# Side-chain preferences at a nanobody interface with a DUF4288 protein

An exposed threonine on a helix, flanked by arginine and methionine, marks the site considered here on a DUF4288 domain-containing protein from Actinomycetota. Nearby lie a cluster of aromatic side chains and the edge of a β-strand. All structures and binding effects described are computed, and none of the binders has been made or assayed.

Target sequence: MSALSASVYRVTVRGRFRNLTEQAQRYLAGAQAEHDIFRSAYTEEGTFTYDERIQFFNLRYEVRAVDAAAAEATGQSEAELFLRTMGFGYDRLTVQVVDVSAIWDDVERRR

Starting nanobody (VHH) sequence: QLQLVESGGGLVQPGGSLRLSCEASGFTFSKAIMGWYRQAPGKQRELVAFIPIFGSPIYADSVKGRFTISRDNAKNTVYLQMNSLRPEDTAIYYCAAIFLRGGHIYAYWGKGTPVTVSS

A model of the two together, with the target as the first chain:
């Protein structure tokens, strides 16, 4: 199946925690060290980081898509699914998309 | 190592019922989000039902009232009771586990169990 001619995007979904239950707050506080800002890699499955006060978070995805709008939609959908299935309440999400296909083209040429 | 083994699929007539099971191993079952996705031929993978760590189960609108997800932490098993089955429910059903470690999201799927709803 040759579904798409796709570019590679780094998608950052930012938001603010809202109305966290006590259980969610204890979970996030207990896992704080594992979600340090230096764990900010972009992966297909995603990475999840948040600040020390458990107020703001980032979800970072590597997305293959036909254009930036498709990458944005994918990242937002994945982030919303993750937050809802984890049970983390949140405010409106902000999505930033960067095309990184030129980096991958350089790697391919050096082969 | 980490395994998710689905069972309970098969051929069933419209209006019938099936119960899917997924036995998990190789991770702390009680700390993972467990659930079910499905994929029909030529279509994208679709969320069916998930049990979050906190709160009530989440269902796709297309299965609400007909499907029930449950888990048994003592047996490391998640179930999907599927009632009032329709031809549109025909798909391969995948058990899924999602958990966090070291800032990374981990998502695993089993090999799937086929479900065919046909007269």
């Amino acid at each position: 199946m040759s579904a798409l001619s796709a570019s590679v995007y780094r998608v950052t979904v930012r938001g603010r925690f809202r109305n966290l239950t006590e259980q969610a707050q204890r979970y996030l506080a207990g896992a704080q060290a594992e979600h340090d800002i230096f764990r900010s890699a972009y992966t297909e499955e995603g990475t999840f980081t948040y600040d020390e006060r458990i107020q703001f978070f980032n979800l970072r995805y590597e997305v293959r898509a036909v254009d930036a709008a498709a990458a944005e939609a994918t990242g937002q959908s994945e982030a919303e699914l993750f937050l809802r299935t984890m049970g983390f309440g949140y405010d409106r999400l902000t999505v930033q998309v960067v095309d990184v296909s030129a980096i991958w083209d350089d790697v391919e040429r050096r082969r | 190592q980490l395994q998710l083994v689905e069972s309970g699929g098969g051929l069933v007539q419209p209006g019938g019922s099936l119960r899917l099971s997924c036995e998990a191993s190789g991770f702390t079952f009680s700390k993972a989000i467990m659930g079910w996705y499905r994929q029909a031929p030529g279509k994208q993978r679709e969320l069916v039902a998930f049990i979050p760590i906190f709160g009530s189960p989440i269902y796709a609108d297309s299965v609400k009232g007909r499907f029930t997800i449950s888990r048994d932490n003592a047996k490391n098993t998640v179930y999907l009771q599927m009632n009032s089955l329709r031809p549109e429910d025909t798909a391969i059903y995948y058990c899924a586990a999602i958990f966090l470690r070291g800032g990374h999201i981990y998502a695993y799927w089993g090999k799937g169990t086929p479900v065919t709803v046909s007269s």

Numbering is sequential along each chain and follows no antibody scheme. Every substitution is in the binder, and each candidate is built from and compared with the working design, the best variant up to that point.

## The CDR1 and CDR2 face

The first candidate has threonine in place of Phe54 in CDR2 and tyrosine in place of Arg101 in CDR3, and it is less likely to bind, by the model. Phe54 lies against target Gln23, Ala24 and Tyr27, whereas Arg101 only grazes target Glu34. The candidate cannot be placed reliably on the target. Loss of the broad aromatic contact is a plausible cause, although the two effects are not separated.

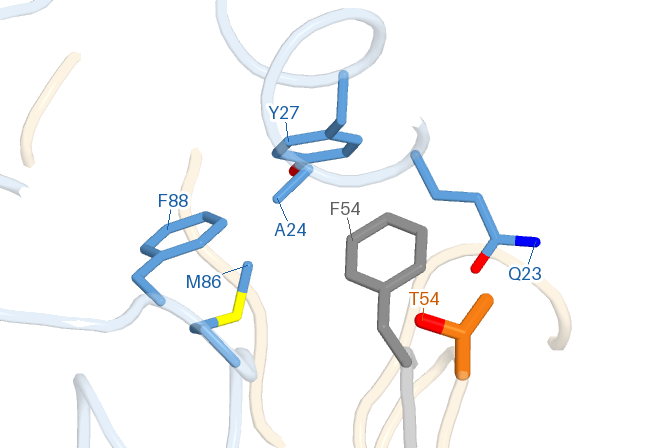
Threonine in place of Phe54, overlaid on the earlier pose near target Gln23, Ala24 and Tyr27, with the old side chain gray, the new one orange and target residues blue. The close-ups each come from a single predicted structure, whose polar contacts are dashed; the discussion ignores those that don't recur across predictions.

Leucine in place of Ile33 in CDR1, with methionine in place of Ile58 in CDR2, leaves predicted binding about the same. Leu33 covers target Thr85 and Met86 as isoleucine does, while Met58 has a looser hold on target Arg84. Added packing elsewhere, against target Tyr27 and Phe48, brings no net benefit, and neither substitution is kept.

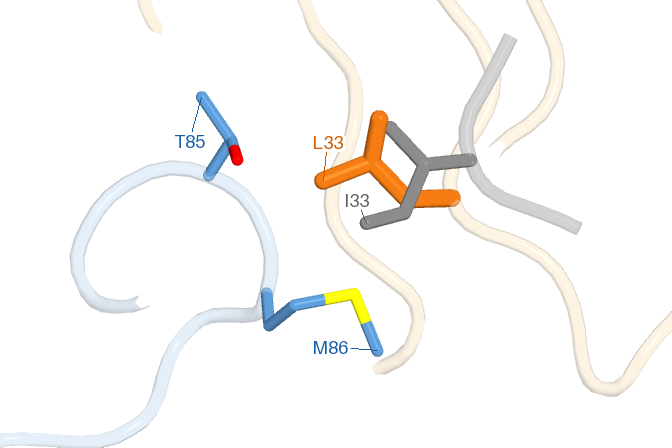
Leucine in place of Ile33, beside target Thr85 and Met86.

## CDR3 and the aromatic cluster

Glutamate in place of Gly102 in CDR3 has a neutral predicted effect and is not adopted. Both residues merely brush target Glu34 and Arg39, and the new carboxylate forms no salt bridge with the arginine. The side chain appears to be accommodated without being used.

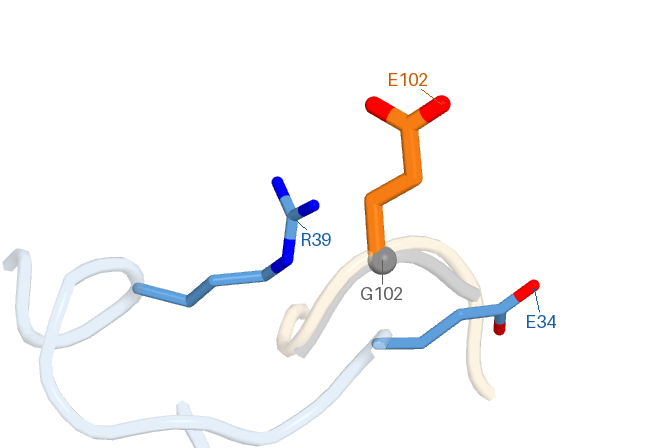
Glutamate in place of Gly102, near target Glu34 and Arg39.

Phenylalanine in place of Ile105 in CDR3 is expected to reduce affinity sharply. Ile105 makes a main-chain hydrogen bond with target Gly46 and fits against Gly46 and Phe82, but with phenylalanine no dependable binding geometry emerges. Both side chains are hydrophobic, so shape is the likely problem: the longer, rigid ring may not fit while the backbone stays paired with the strand.

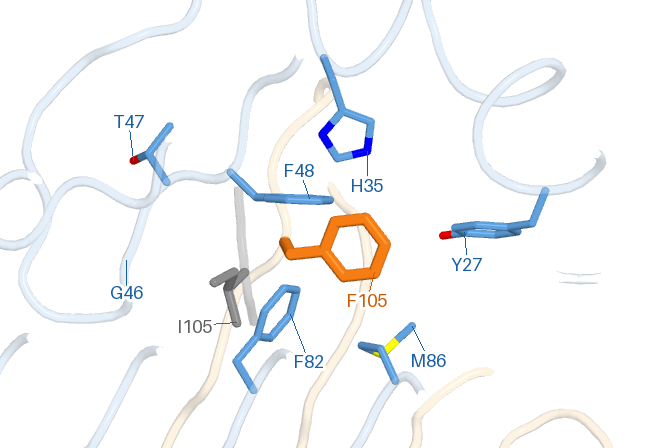
Phenylalanine in place of Ile105, among target Gly46, Phe48 and Phe82.

Phenylalanine in place of Ile105, now with serine in place of Ala107, is predicted to diminish binding greatly. Ala107, also in CDR3, has no persistent target contact to lose, and the modelled complex is again uncertain. A small hydroxyl group at 107 evidently cannot offset the ring at 105.

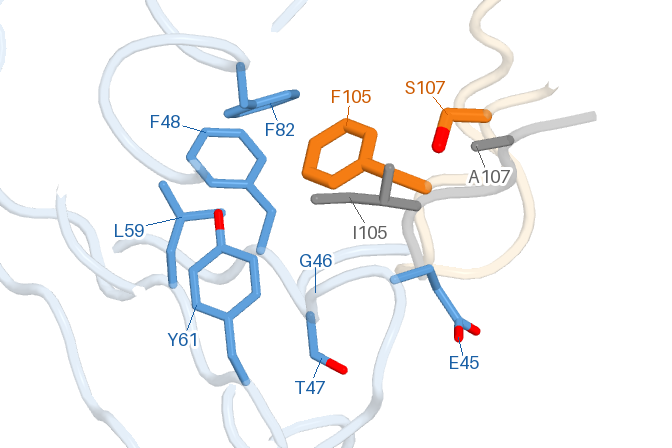
Phenylalanine in place of Ile105 and serine in place of Ala107, with target Glu45, Gly46 and Phe82.

## CDR2 and the target helices

Tyrosine in place of Ile53 is expected to leave affinity essentially unchanged. Isoleucine rests on target Met86, while tyrosine leans on target Tyr27 instead. Binder Leu100 also loses contact with target His35, and binder Gly103 loses its backbone hydrogen bond to target Glu34. The exchange seems to balance out, and Ile53 stays.

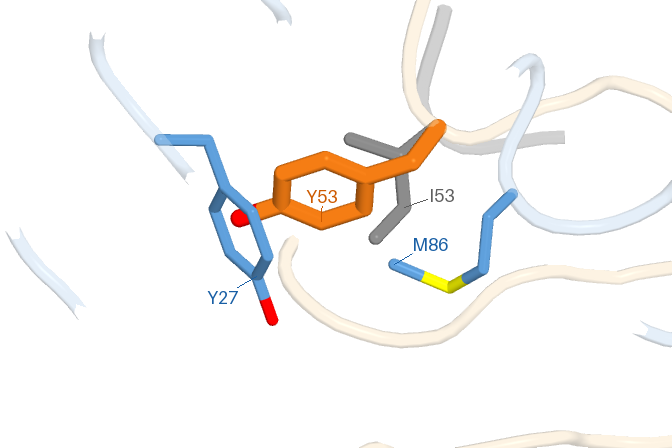
Tyrosine in place of Ile53, with target Tyr27 and Met86.

For isoleucine in place of Phe54, the predicted effect is negative. The ring's contacts with target Gln23, Ala24 and Tyr27 give way to a poorly defined complex. Because this substitution comes alone, it suggests that hydrophobicity is insufficient here and that the helix surface suits a wide, flat side chain.

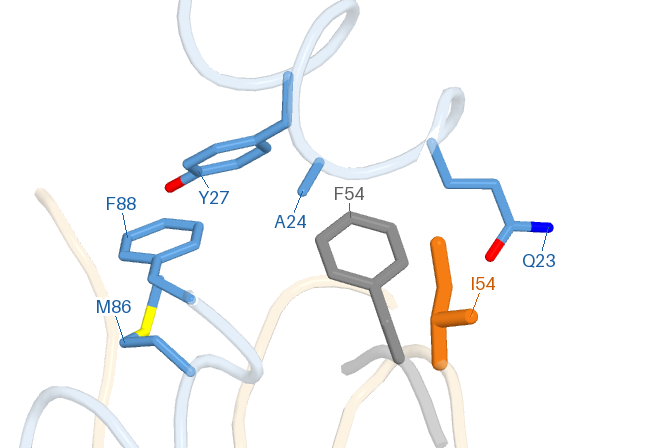
Isoleucine in place of Phe54, overlaid on the earlier pose beside target Gln23, Ala24 and Tyr27.

A candidate with lysine in place of Pro52 and phenylalanine in place of Ile105 is far less likely to bind, by the model. Pro52 in CDR2 only skims target Arg84 and Thr85, Ile105 lies against the target strand, and neither replacement can be located with confidence. Phe105 alone carries a large penalty, so little can be concluded about the lysine.

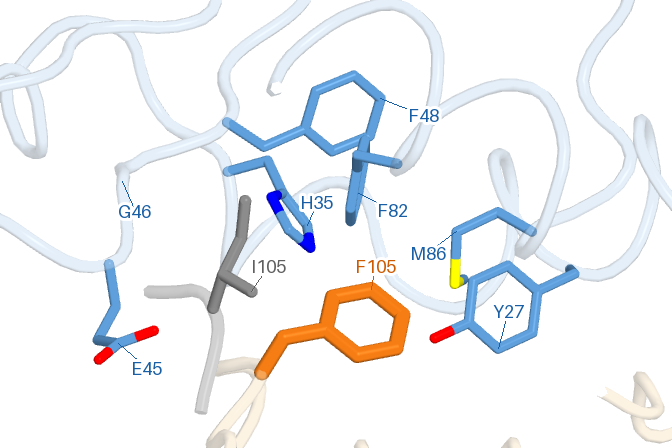
Phenylalanine in place of Ile105, overlaid on the earlier pose near target Gly46, Phe48 and Phe82.

## CDR3 along the strand edge

Histidine in place of Gly102, together with valine in place of His104, is expected to reduce affinity. Gly102 sits at the fringe of target Glu34 and Arg39, and His104 lies over target Thr47. The candidate has no trustworthy bound arrangement, and this pair alone cannot show which substitution is responsible.

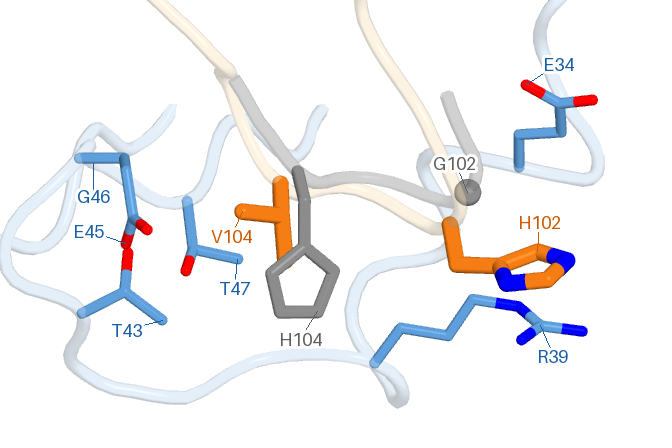
Valine in place of His104 and histidine in place of Gly102, with target Glu34, Arg39 and Thr47.

Valine in place of His104, taken alone, is predicted to diminish binding. The contact with target Thr47 again gives way to an uncertain complex, so valine could account for the preceding result. The flat, polar imidazole may suit this strand surface better than a short, branched hydrocarbon. The starting sequence remains the working design.

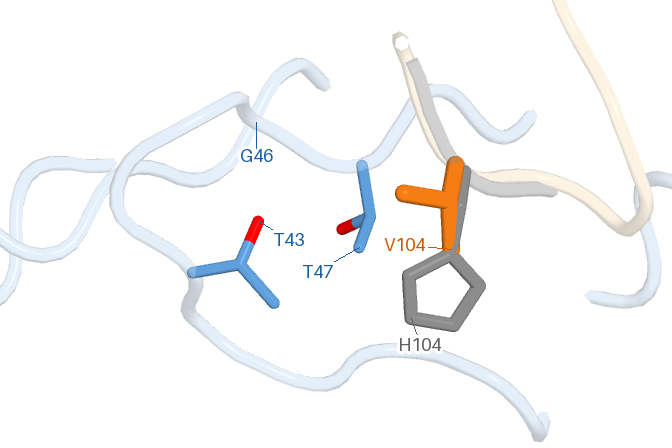
Valine in place of His104, near target Thr43, Gly46 and Thr47.

## The acidic rim and the central helix

Arginine in place of Ala107 is expected to enhance affinity. Where alanine has no lasting partner, arginine reaches target Glu78 and forms a salt bridge, and binder Ile53 gains contact with target Tyr27. The charge pairing plausibly outweighs the loss of binder Leu100's contact with target His35 and of binder Gly103's hydrogen bond to target Glu34. Arg107 enters the working design.

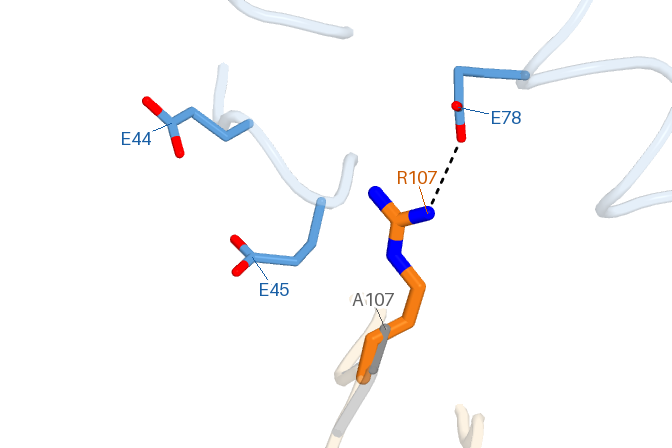
Arginine in place of Ala107, with target Glu44, Glu45 and Glu78.

With leucine in place of Ile53 and proline in place of Gly103, the predicted effect is positive. Leu53 retains contact with target Tyr27 and Met86 and adds a main-chain hydrogen bond to target Thr85, while its neighbor Phe54 gains one to target Met86. Pro103 preserves the backbone bond to target Phe48 and now rests against target Arg39. Binder Arg107 adds a backbone bond to target Glu45, although binder Leu100 parts from target Phe48.

Leucine's different branching may let CDR2 settle closer, and proline may stiffen CDR3 in a suitable shape. Neither can be credited separately, and both are carried forward.

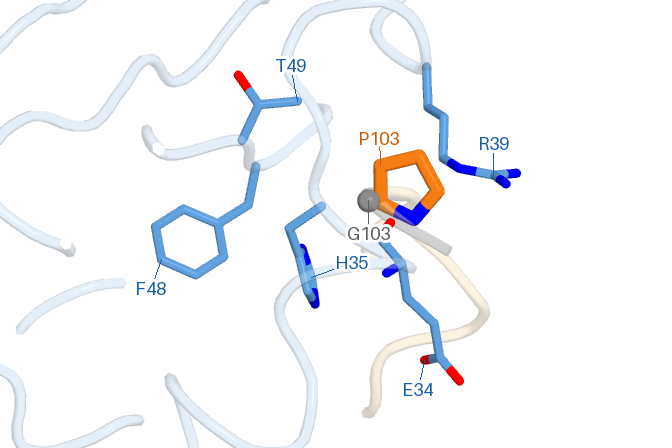
Proline in place of Gly103, near target His35, Arg39 and Phe48.

Tyrosine in place of Arg107 is predicted to boost binding. The links to target Glu78 and Glu45 from this position disappear, and the ring makes only glancing contact with target Leu81, which hardly explains the result. The nanobody also repositions. Its Arg101 forms a salt bridge with target Glu45, its Phe50 meets target Arg84 and its Pro103 meets target Gly46, while some packing against target Met86 and Tyr27 and the backbone bond to target Phe48 are lost. The benefit may come from this broader rearrangement, and Tyr107 is retained.

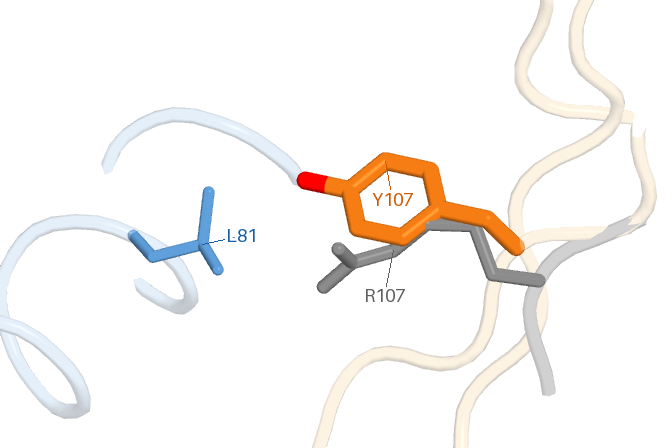
Tyrosine in place of Arg107 beside target Leu81, with the previous binder overlaid on the new pose.

The candidate with alanine in place of Ile33 and threonine in place of Ile98 is more likely to bind, by the model. Ala33 maintains contact with target Thr85, and Thr98, at the base of CDR3, sits against that threonine where isoleucine scarcely reaches it. The binder moves again, bringing its Leu53 and Leu100 onto target Tyr27 and its Phe54 onto target Gly87, and giving up the contacts just gained by its Phe50, Arg101 and Pro103. Less bulk around Thr85 may allow a closer fit, though the individual contributions are unresolved. Both substitutions join the working design.

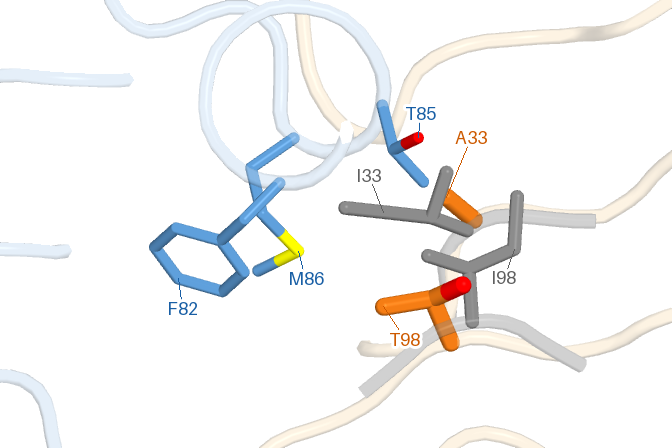
Threonine in place of Ile98 and alanine in place of Ile33 near target Phe82, Thr85 and Met86, with the previous binder overlaid on the new pose.

Serine in place of Ala33, with histidine in place of Pro103, makes no appreciable difference to predicted affinity. Ser33 adds a hydrogen bond to the backbone of target Thr85. His103 exchanges target Arg39 for His35 and Thr49, bonds to target Ser40 and, like proline in the working design, pairs with the backbone of target Phe48. Binder Leu100 and Tyr107 lose contact with target His35 and Leu81, respectively. These losses, or the cost of stripping water from polar groups, may cancel the new bonds, and the working design stands.

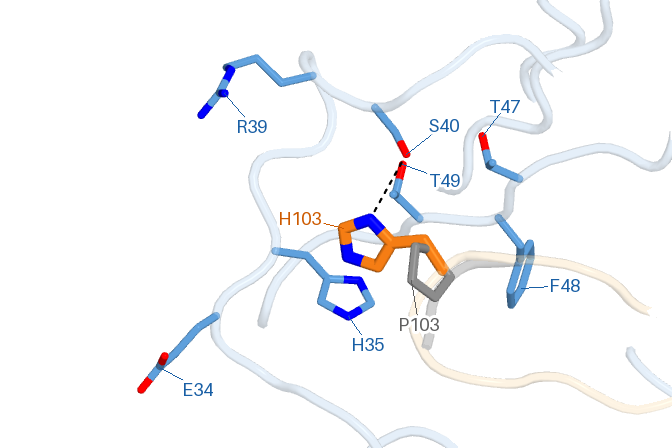
Histidine in place of Pro103, among target His35, Arg39, Ser40, Phe48 and Thr49.

Histidine in place of Tyr107 is expected to reduce affinity. In the working design, tyrosine now lies against target Glu45 and Leu81, whereas histidine finds no stable partner. The binder reorients, gaining some contacts but separating its Ala33, Leu53 and Phe54 from target Thr85, Tyr27 and Gly87, respectively. The smaller ring probably cannot span the same surface, and tyrosine stays.

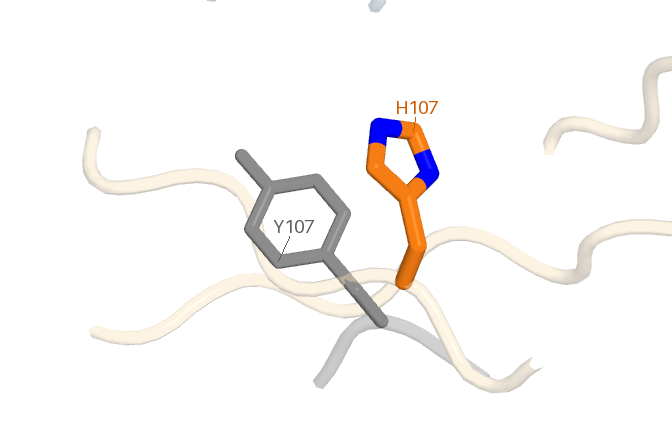
Histidine in place of Tyr107, with the previous binder overlaid on the new pose and no target residue close enough to draw.

Leucine in place of His104 and lysine in place of Tyr107 together have a negative predicted effect. Position 104 leaves target Thr47 for Glu45 and Glu78, making a backbone bond to Glu45 but setting a hydrocarbon among acidic groups. Lys107 reproduces neither tyrosine's packing nor arginine's earlier salt bridge, and contacts with target Gly87 and Arg39 are lost elsewhere. Either substitution could be responsible, and neither is kept.

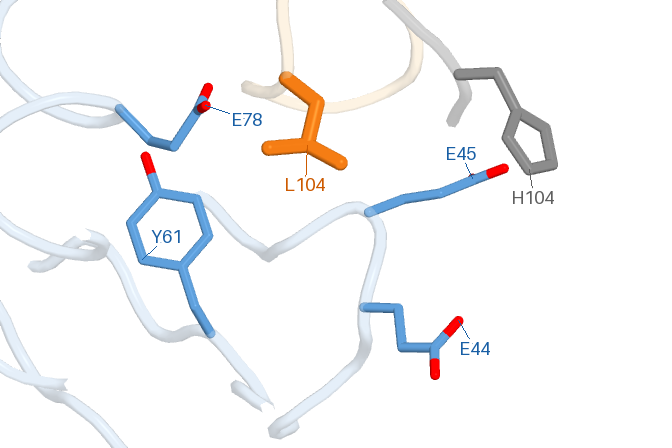
Leucine in place of His104 near target Glu45, Tyr61 and Glu78, with the previous binder overlaid on the new pose.

## The interface as a whole

The best design overall differs from the start by Ala33, Leu53, Thr98, Pro103 and Tyr107. It is far more likely to bind, by the model, and its interface is predicted with confidence.

Final sequence: QLQLVESGGGLVQPGGSLRLSCEASGFTFSKAAMGWYRQAPGKQRELVAFIPLFGSPIYADSVKGRFTISRDNAKNTVYLQMNSLRPEDTAIYYCAATFLRGPHIYYYWGKGTPVTVSS

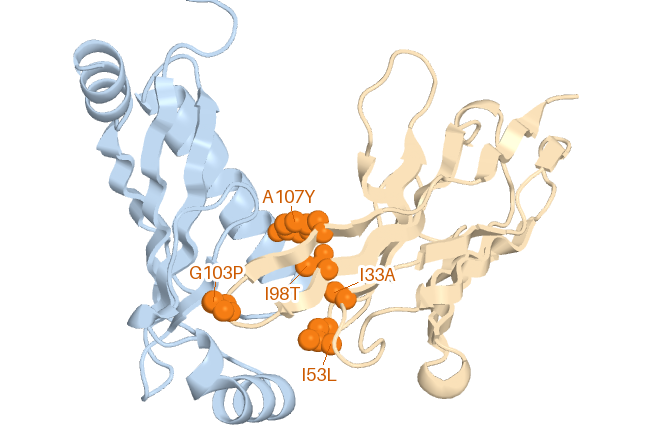
The final complex, with the target pale blue, the binder pale orange and side chains that differ from the start shown as orange spheres.

The predictions favor a binder that combines backbone pairing with closely fitted nonpolar contacts. In CDR3, Pro103 and Ile105 bond to the main chain of target Phe48 and Gly46, His104 covers target Thr47, and Leu100, which is never varied, sits among target Tyr27, His35, Phe48, Phe82 and Met86. In CDR2, leucine at 53 and an aromatic ring at 54 lie against target Tyr27 while their backbones bond to target Thr85 and Met86.

Around target Thr85, the favored combination is small side chains at binder positions 33 and 98, alongside Phe50. Position 107 appears to need reach, with tyrosine preferred to arginine and arginine to alanine. The predictions argue most strongly against phenylalanine at 105, and also against isoleucine at 54, valine at 104 and histidine at 107.